# Side-chain replacements in a nanobody against a CGNR zinc finger protein

The target, a CGNR zinc finger domain-containing protein from Actinomycetes: MVVRSAAPGRLELVRSFLNTWRLPHDTRVPEDRLPDLVANPWEWRKVLPGVPHGHRRELDELTELRTALRHTLGIQAPYELRDWLDRHPVLVTIGEEQPIEHRPRDPGAAAALLALVVDGVAQRRWARLKACPDCKHVFYDHSRNGTRTWCGMYANQPGGRACGSIAKVRAYRERKRDQPSTADS

The starting nanobody: QVQLVESGGGLVQAGGSLTLSCVASGRTLSSYAVGWFRQAPGKEREFVAAIIWFYGITNYADSVKGRFTISRDDAKNTVYLQMNSLKPEETAVYYCAALRSQRFPNKAEEYDYWGQGTQVTVSS

Predicted starting complex, target first:
Amino acid sequence: MVVRSAAPGRLELVRSFLNTWRLPHDTRVPEDRLPDLVANPWEWRKVLPGVPHGHRRELDELTELRTALRHTLGIQAPYELRDWLDRHPVLVTIGEEQPIEHRPRDPGAAAALLALVVDGVAQRRWARLKACPDCKHVFYDHSRNGTRTWCGMYANQPGGRACGSIAKVRAYRERKRDQPSTADS
Amino acid sequence: QVQLVESGGGLVQAGGSLTLSCVASGRTLSSYAVGWFRQAPGKEREFVAAIIWFYGITNYADSVKGRFTISRDDAKNTVYLQMNSLKPEETAVYYCAALRSQRFPNKAEEYDYWGQGTQVTVSS
Repeated sequence: MVVRSAAPGRLELVRSFLNTWRLPHDTRVPEDRLPDLVANPWEWRKVLPGVPHGHRRELDELTELRTALRHTLGIQAPYELRDWLDRHPVLVTIGEEQPIEHRPRDPGAAAALLALVVDGVAQRRWARLKACPDCKHVFYDHSRNGTRTWCGMYANQPGGRACGSIAKVRAYRERKRDQPSTADS
Repeated sequence: QVQLVESGGGLVQAGGSLTLSCVASGRTLSSYAVGWFRQAPGKEREFVAAIIWFYGITNYADSVKGRFTISRDDAKNTVYLQMNSLKPEETAVYYCAALRSQRFPNKAEEYDYWGQGTQVTVSS
């Protein structure tokens, strides 16, 4: 069975942006694509189609935005994003297919991404965008009650395990390694 | 921009334990990798451990795995290095270092900010 991780509609662009950082479970060596993406407009368009290309001078801001957004994952009303919205205001417009649409006031990648985030919050979808506790993969929770906590990222590979199983094995090994010694006092 | 101050060094007997602290000021470390390096007399600085602050992901030199633990405290803007089962060859000046990165730079020359160091002496 394939576990679905994609977010609905244009919120998928936000999920793709958040997953420009990843932690492969086998190596546990962090990988960050964002520096390469700001240097390469072609690769940017493949990962973030329709988001204005983020330039090299914006790399620090985009990295900070990624961590700020990740800090709010799973939250229904991410109030801490107010300071970001002060810097990158979002306009409310009347839409053709929906009564309310959101668009950035200003050009640029951060402004465009924040408008997408605001739209996701307004549609009550932000709370379902979550990071796996073990591999930090950002997934959309499609479960009936919004209660999924682990991604299925590695379960579909040959010899793979779901992240919940991997995390349990790791926690067990760490508890055995870290058992206290009363002789050290 | 980022100032790092180490503390907690000292003299300890082989097999003993010691905790080093590194207090950062000037900026929060949420976008930083923070690491510990050490330098014995006449040797080059060598990597000991690092943490990617936001994600809490850690990396250790093979020689210290299972004995050393790096951790951080967001409220105190502080990184810790808990060192257990210390060996005499681990006598060195220990340095805290930081770089704006979401990856592990394991080479000393990649780090932009350095503390002044704290001496650890492990008696045989």

The site on the target has a helical part (Asp60, Thr63, Glu64, Arg66, Thr67, Arg70, His71 and Glu80), a loop part (Trp21, Leu23, Arg28, Pro30 and Asp32) and a strand residue, Lys136. Numbering is sequential along each chain, with no antibody scheme.

At the start, the binder's Arg27 in CDR1 and Arg100 in CDR3 form salt bridges with the target's Glu64. CDR2 supplies nonpolar surface through Phe54, Tyr55 and Ile57, while CDR3 residues 102 to 104 meet the target's loop.

Each round modifies the template, meaning the best design so far, and is compared with it. Every structure here, and every gain, loss or tie, is a computational estimate and not a measurement.

## Round 1: Ile52 to Leu, Pro105 to Arg, Asn106 to Ser

The variant with Ile52 to Leu, Pro105 to Arg and Asn106 to Ser is expected to bind more strongly than the starting design. In CDR2, Ile52 only grazes the target's Pro30, whereas leucine packs against both Pro30 and Trp21. Leucine branches farther from the backbone, which may help it reach these rings.

CDR3 positions 105 and 106 make no stable contact before or after, although removing a proline could alter the loop. The credit cannot be divided, and all three replacements enter the template.

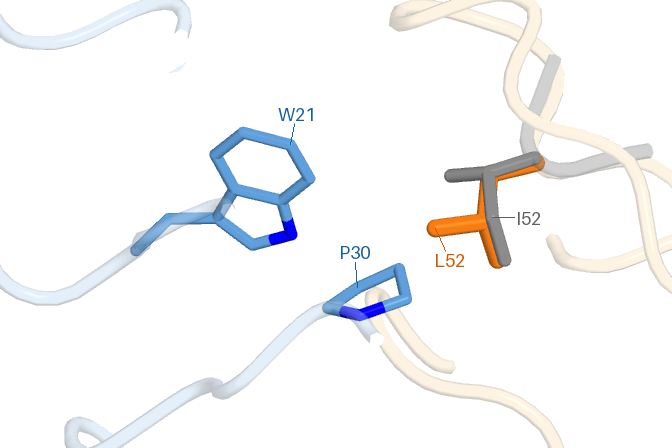
Ile52 to Leu beside the target's Trp21 and Pro30, with the old side chain gray, the new one orange and target residues blue. Only one of the repeated predictions is pictured each time, with dashes for its possible hydrogen bonds; the description keeps to bonds found in a majority of the models.

## Round 2: Ser30 to Arg, Tyr32 to Phe

Ser30 to Arg and Tyr32 to Phe, both in CDR1, have a neutral predicted influence on binding. Arginine packs against the target's Thr67, which serine only brushes, but the binder's Ile57 loses its contact with the target's Pro30. Neither ring at position 32 engages the target steadily. Gain and loss may cancel, and the template stays.

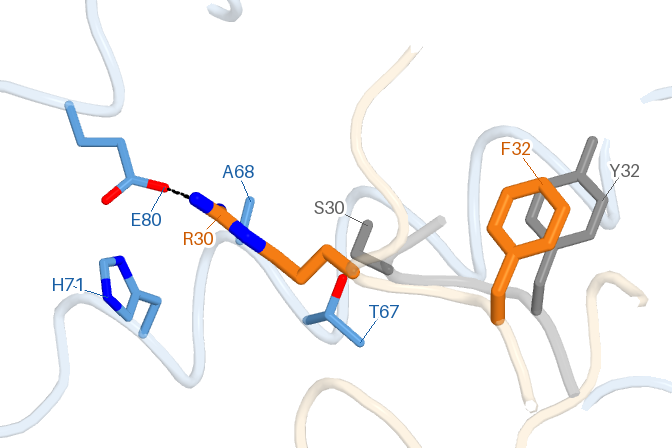
Ser30 to Arg and Tyr32 to Phe, with the target's Thr67, Ala68, His71 and Glu80.

## Round 3: Arg27 to Lys, Leu52 to Ala, Arg100 to Gly

The short version for Arg27 to Lys, Leu52 to Ala and Arg100 to Gly: much worse predicted binding. The variant cannot be placed reliably on the target, so we reason from the template.

There, Arg27 has no lasting contact, but Arg100 forms salt bridges with the target's Asp60 and Glu64, which glycine cannot do. Alanine is also probably too short to replace Leu52 against the target's Trp21 and Pro30. Either loss could explain the result, and the variant is dropped.

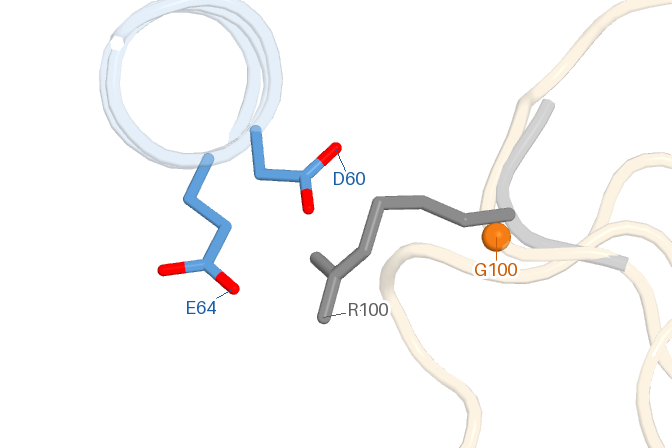
Arg100 to Gly, laid onto the template's pose, with the target's Asp60 and Glu64.

## Round 4: Leu52 to Arg, Phe54 to Tyr, Ile57 to Val

Leu52 to Arg, Phe54 to Tyr and Ile57 to Val together are predicted to reduce affinity sharply relative to the template. No trustworthy pose emerges.

Arginine brings a charge where Leu52 meets nonpolar rings. Tyrosine adds a hydroxyl to a ring that lies against the target's Thr67, Arg70 and His71. Valine shortens a side chain that rests on the target's Leu23 and Pro30. Any of these could disturb CDR2 packing, and none is kept.

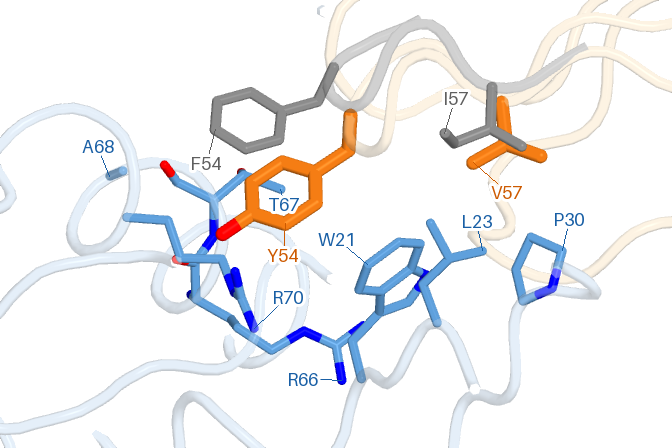
Phe54 to Tyr and Ile57 to Val, laid onto the template's pose, with target residues including Leu23, Pro30, Thr67 and Arg70.

## Round 5: Ser30 to Arg, Glu110 to Asp

Introduced into this binder, Ser30 to Arg with Glu110 to Asp is expected to be a neutral change. This time Arg30 packs on the target's Thr67 and His71, hydrogen bonds to His71 and forms a salt bridge with Glu80. CDR3 position 110 has no steady contact with either acid.

The contacts do not explain the tie, though exposed polar interactions often gain little because they compete with water. The template is unchanged.

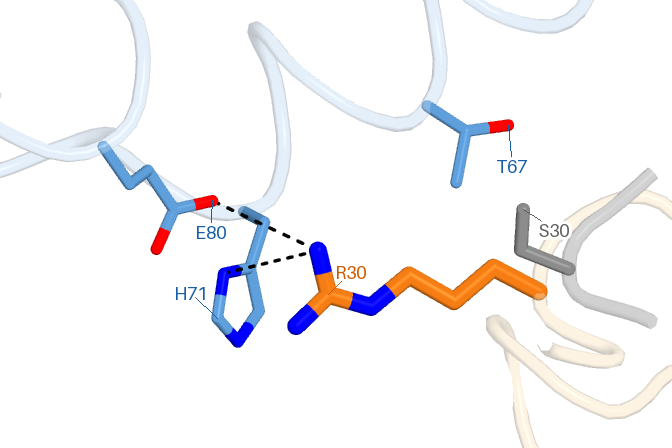
Ser30 to Arg with the target's Thr67, His71 and Glu80.

## Round 6: Phe54 to Ile, Arg100 to Tyr

The variant with Phe54 to Ile and Arg100 to Tyr is expected to bind far more weakly than the template. Isoleucine keeps the contact with the target's Thr67 but loses Arg70 and His71, suggesting that a flat ring spans this surface better. Uncharged Tyr100 gives up the salt bridges and only skims the target's Asp60, Thr63 and Glu64.

The binder's Tyr55 gains packing on the target's Lys136, and its Gln102 a hydrogen bond to the target's Arg66, apparently without compensating. Both replacements are discarded.

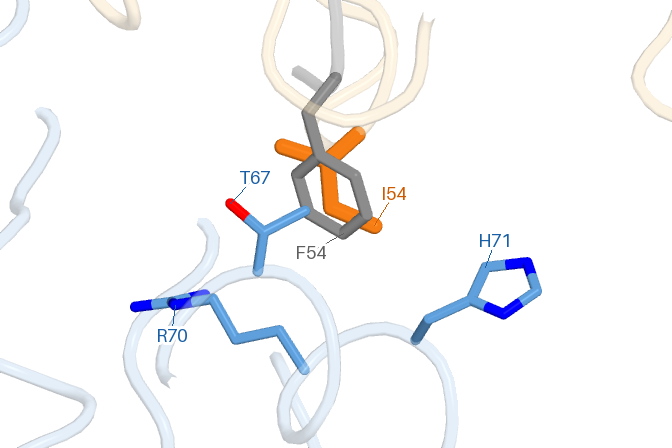
Phe54 to Ile with the target's Thr67, Arg70 and His71.

## Round 7: Tyr55 to Arg, Phe104 to Glu

Tyr55 to Arg in CDR2 with Phe104 to Glu in CDR3 strongly disfavors binding in the prediction, and the pose is uncertain. In the template, Tyr55 packs on the target's Trp21 and Arg70 and hydrogen bonds to Arg70, while Phe104 covers the target's Pro30.

Arg55 might be repelled by Arg70, and glutamate is a poor partner for a nonpolar proline ring. The template retains both aromatics.

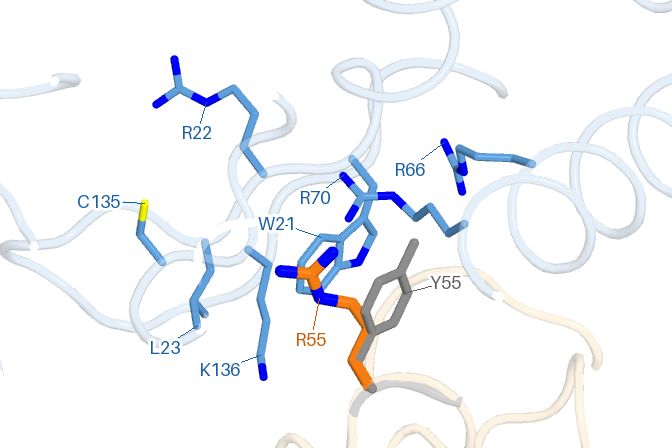
Tyr55 to Arg, laid onto the template's pose, with target residues including Trp21, Arg66, Arg70 and Lys136.

## Round 8: Leu52 to Val, Tyr55 to Asp

The short version for Leu52 to Val and Tyr55 to Asp: a large computed loss of binding. Again there is no dependable pose.

Aspartate could in principle pair with the target's Arg70, but it lacks the ring that Tyr55 lays against Trp21. Valine has less reach than leucine toward that same tryptophan. Lost packing is a plausible cause, and neither replacement goes forward.

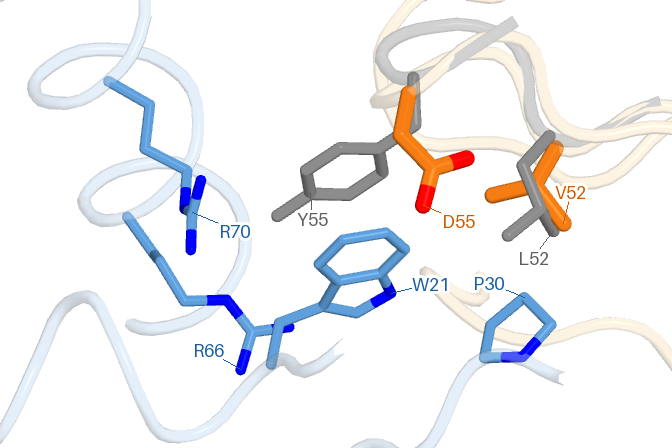
Tyr55 to Asp and Leu52 to Val, laid onto the template's pose, with the target's Trp21, Pro30, Arg66 and Arg70.

## Round 9: Phe54 to Tyr, Ile57 to Met

Phe54 to Tyr with Ile57 to Met is predicted to lower affinity greatly, leaving no credible pose. The added hydroxyl may fit poorly against the target's helix, or flexible methionine may sit less well than isoleucine on the target's Leu23 and Pro30. Tyr54 also appears in round 4, but both times position 57 changes too, so the blame remains open. The template stands.

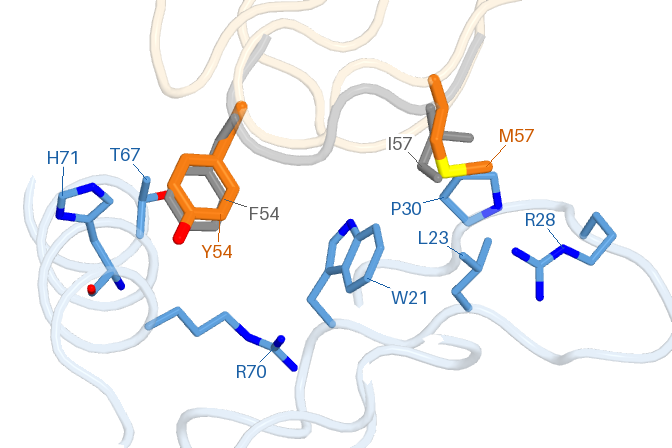
Phe54 to Tyr and Ile57 to Met, with target residues including Leu23, Pro30, Thr67, Arg70 and His71.

## Round 10: Ser30 to Arg, Leu99 to Ser

In this binder, Ser30 to Arg with Leu99 to Ser is a predicted improvement. Arg30 again packs on the target's Thr67, hydrogen bonds to His71 and pairs with Glu80. The binder's Ser31 gains packing on the target's Glu64, while Tyr55 loses its hydrogen bond to the target's Arg70.

CDR3 position 99 makes no steady contact either way. Yet similar Arg30 contacts give only a tie in round 5, so Ser99 may help indirectly, perhaps through loop shape. Both replacements join the template.

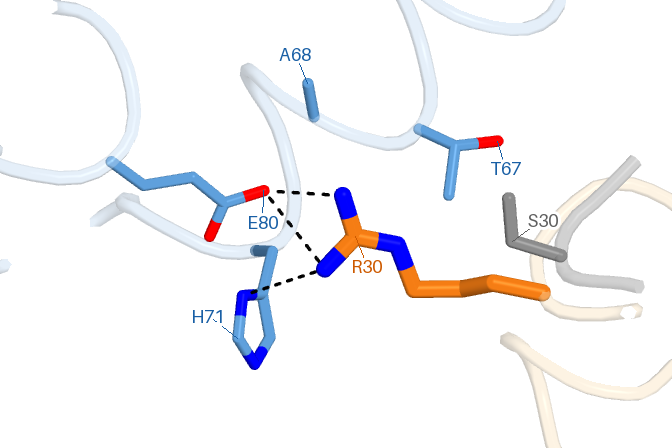
Ser30 to Arg with the target's Thr67, Ala68, His71 and Glu80.

## Round 11: Leu52 to Ile, Phe54 to Leu

The variant with Leu52 to Ile and Phe54 to Leu is predicted to show much weaker binding than the template. Ile52 makes only glancing contact with the target's Trp21 and Pro30. Leu54 reaches the target's Trp21, Thr67 and Arg70 but not His71.

The pose shifts, and CDR1 picks up contacts with the target's Asp60, Glu64 and Thr67. Meanwhile the binder's Arg30 loses its salt bridge to Glu80, Ser31 its hydrogen bond to Thr67, and Gln102 its packing on Asp32. Side-chain shape in CDR2 thus seems to influence how the whole binder sits. The variant is set aside.

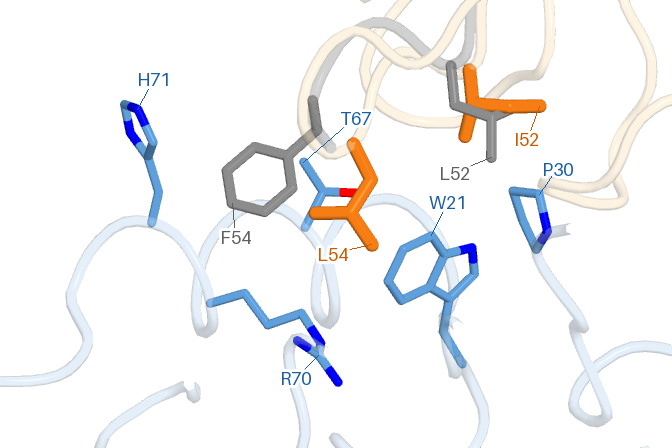
Phe54 to Leu and Leu52 to Ile, with the target's Trp21, Pro30, Thr67, Arg70 and His71.

## Round 12: Arg30 to Ala, Gln102 to Ile, Phe104 to Arg

Arg30 to Ala, Gln102 to Ile and Phe104 to Arg heavily disfavor modelled binding, and no reliable pose is found. Alanine cannot make Arg30's polar contacts.

In the template, Gln102 packs on the target's Asp32 and Thr63 and makes a backbone hydrogen bond to Trp21. Isoleucine retains that backbone but may suit the polar surroundings less well. Arg104, like Glu104 earlier, puts a charge where a ring meets the target's Pro30. These effects cannot be separated, and the template stays.

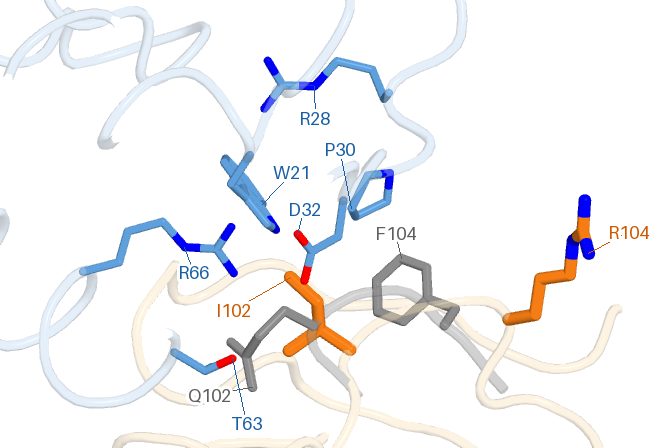
Gln102 to Ile and Phe104 to Arg, laid onto the template's pose, with target residues including Trp21, Pro30, Asp32 and Thr63.

## Round 13: Ala33 to Leu, Trp53 to Phe

The short version for Ala33 to Leu and Trp53 to Phe: better predicted binding. Neither position, in CDR1 and CDR2 respectively, contacts the target steadily before or after, and the binder's Arg30 actually loses its packing on the target's Thr67.

The contacts therefore do not account for the gain. One possibility is that the pair supports the binding loops from within the nanobody. Both replacements are carried forward.

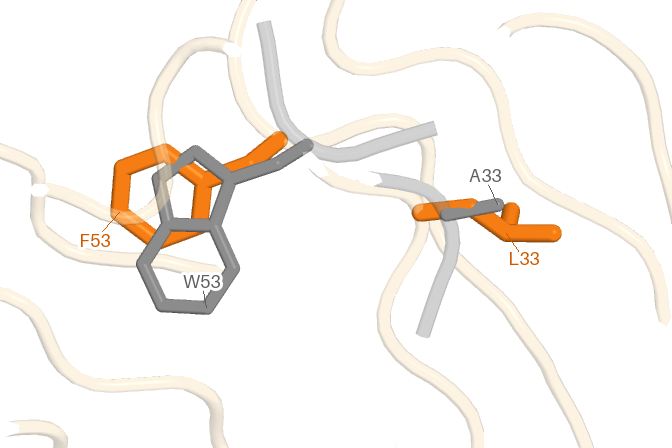
Ala33 to Leu and Trp53 to Phe, with no target residue close enough to be drawn.

## Round 14: Leu52 to Phe, Tyr55 to Trp

Leu52 to Phe with Tyr55 to Trp is predicted to cut affinity severely compared with the template. Phe52 keeps the target's Pro30 but loses Trp21. Trp55 retains the target's Trp21 and Arg70 and adds Lys136.

The pose moves, and the binder's Ser31 loses contact with the target's Glu64 and Thr67. The larger rings may be too bulky for the original arrangement, and they are not adopted.

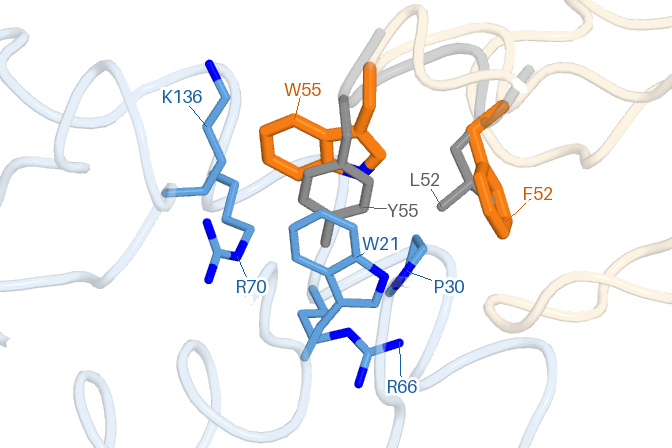
Tyr55 to Trp and Leu52 to Phe, with the target's Trp21, Pro30, Arg66, Arg70 and Lys136.

## Round 15: Arg30 to His, Ile57 to Gly

Introduced together, Arg30 to His and Ile57 to Gly are expected to be a major setback, with no convincing pose. Histidine is shorter than arginine and may miss the packing and hydrogen bond with the target's His71. Glycine removes the side chain covering the target's Leu23 and Pro30. Since earlier templates dock with just serine at position 30, Gly57 is the likelier cause. Neither is kept.

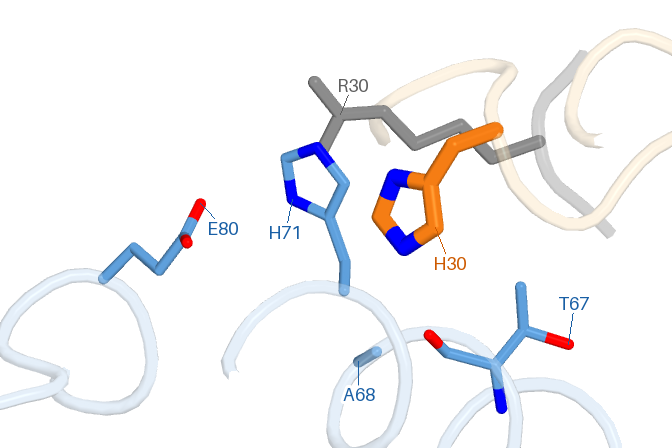
Arg30 to His with the target's Thr67, Ala68, His71 and Glu80.

## The resulting design

The best design is the template from round 13, with a confidently modelled interface and far better predicted binding than the start. It carries Ser30 to Arg, Ala33 to Leu, Ile52 to Leu, Trp53 to Phe, Leu99 to Ser, Pro105 to Arg and Asn106 to Ser.

Its sequence: QVQLVESGGGLVQAGGSLTLSCVASGRTLRSYLVGWFRQAPGKEREFVAAILFFYGITNYADSVKGRFTISRDDAKNTVYLQMNSLKPEETAVYYCAASRSQRFRSKAEEYDYWGQGTQVTVSS

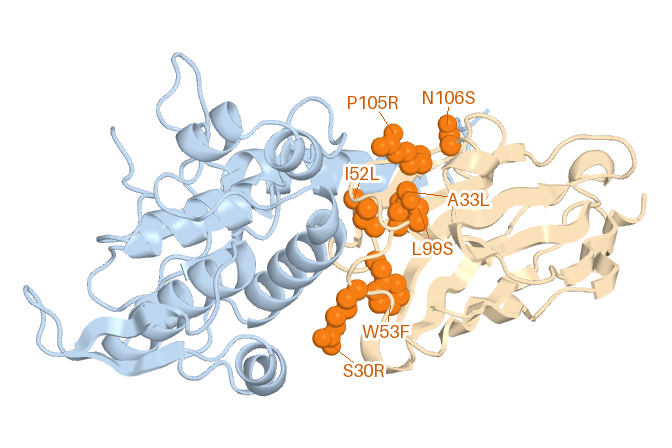
The whole final complex, target pale blue and binder pale orange, with side chains that differ from the start as orange spheres.

## What this target wants from a binder

The predictions favor a closely fitted, largely nonpolar core. The binder's Leu52 meets the target's Trp21 and Pro30, Phe54 spans Thr67, Arg70 and His71, and Tyr55 lies against Trp21 and Arg70. The binder's Ile57 covers Leu23 and Pro30, with Phe104 also on Pro30.

Around this core, they favor positive charge facing the target's acids: Arg100 at Asp60 and Arg27 at Glu64. Polar binder residues complete the interface, with Ser31 at Glu64 and Thr67, Gln102 at Trp21, Asp32 and Thr63, and Arg30 at His71. The Arg30 salt bridge to Glu80 does not persist in the final model. Binder positions without steady contacts, such as 33, 53 and 99, may also matter.

The predictions argue against charging, shrinking or enlarging the core side chains, exchanging the ring at 54 for an aliphatic group, or removing the charge at 100. Because every round combines replacements, these preferences are inferred from patterns, but even conservative changes to the core appear in variants with much weaker predicted binding.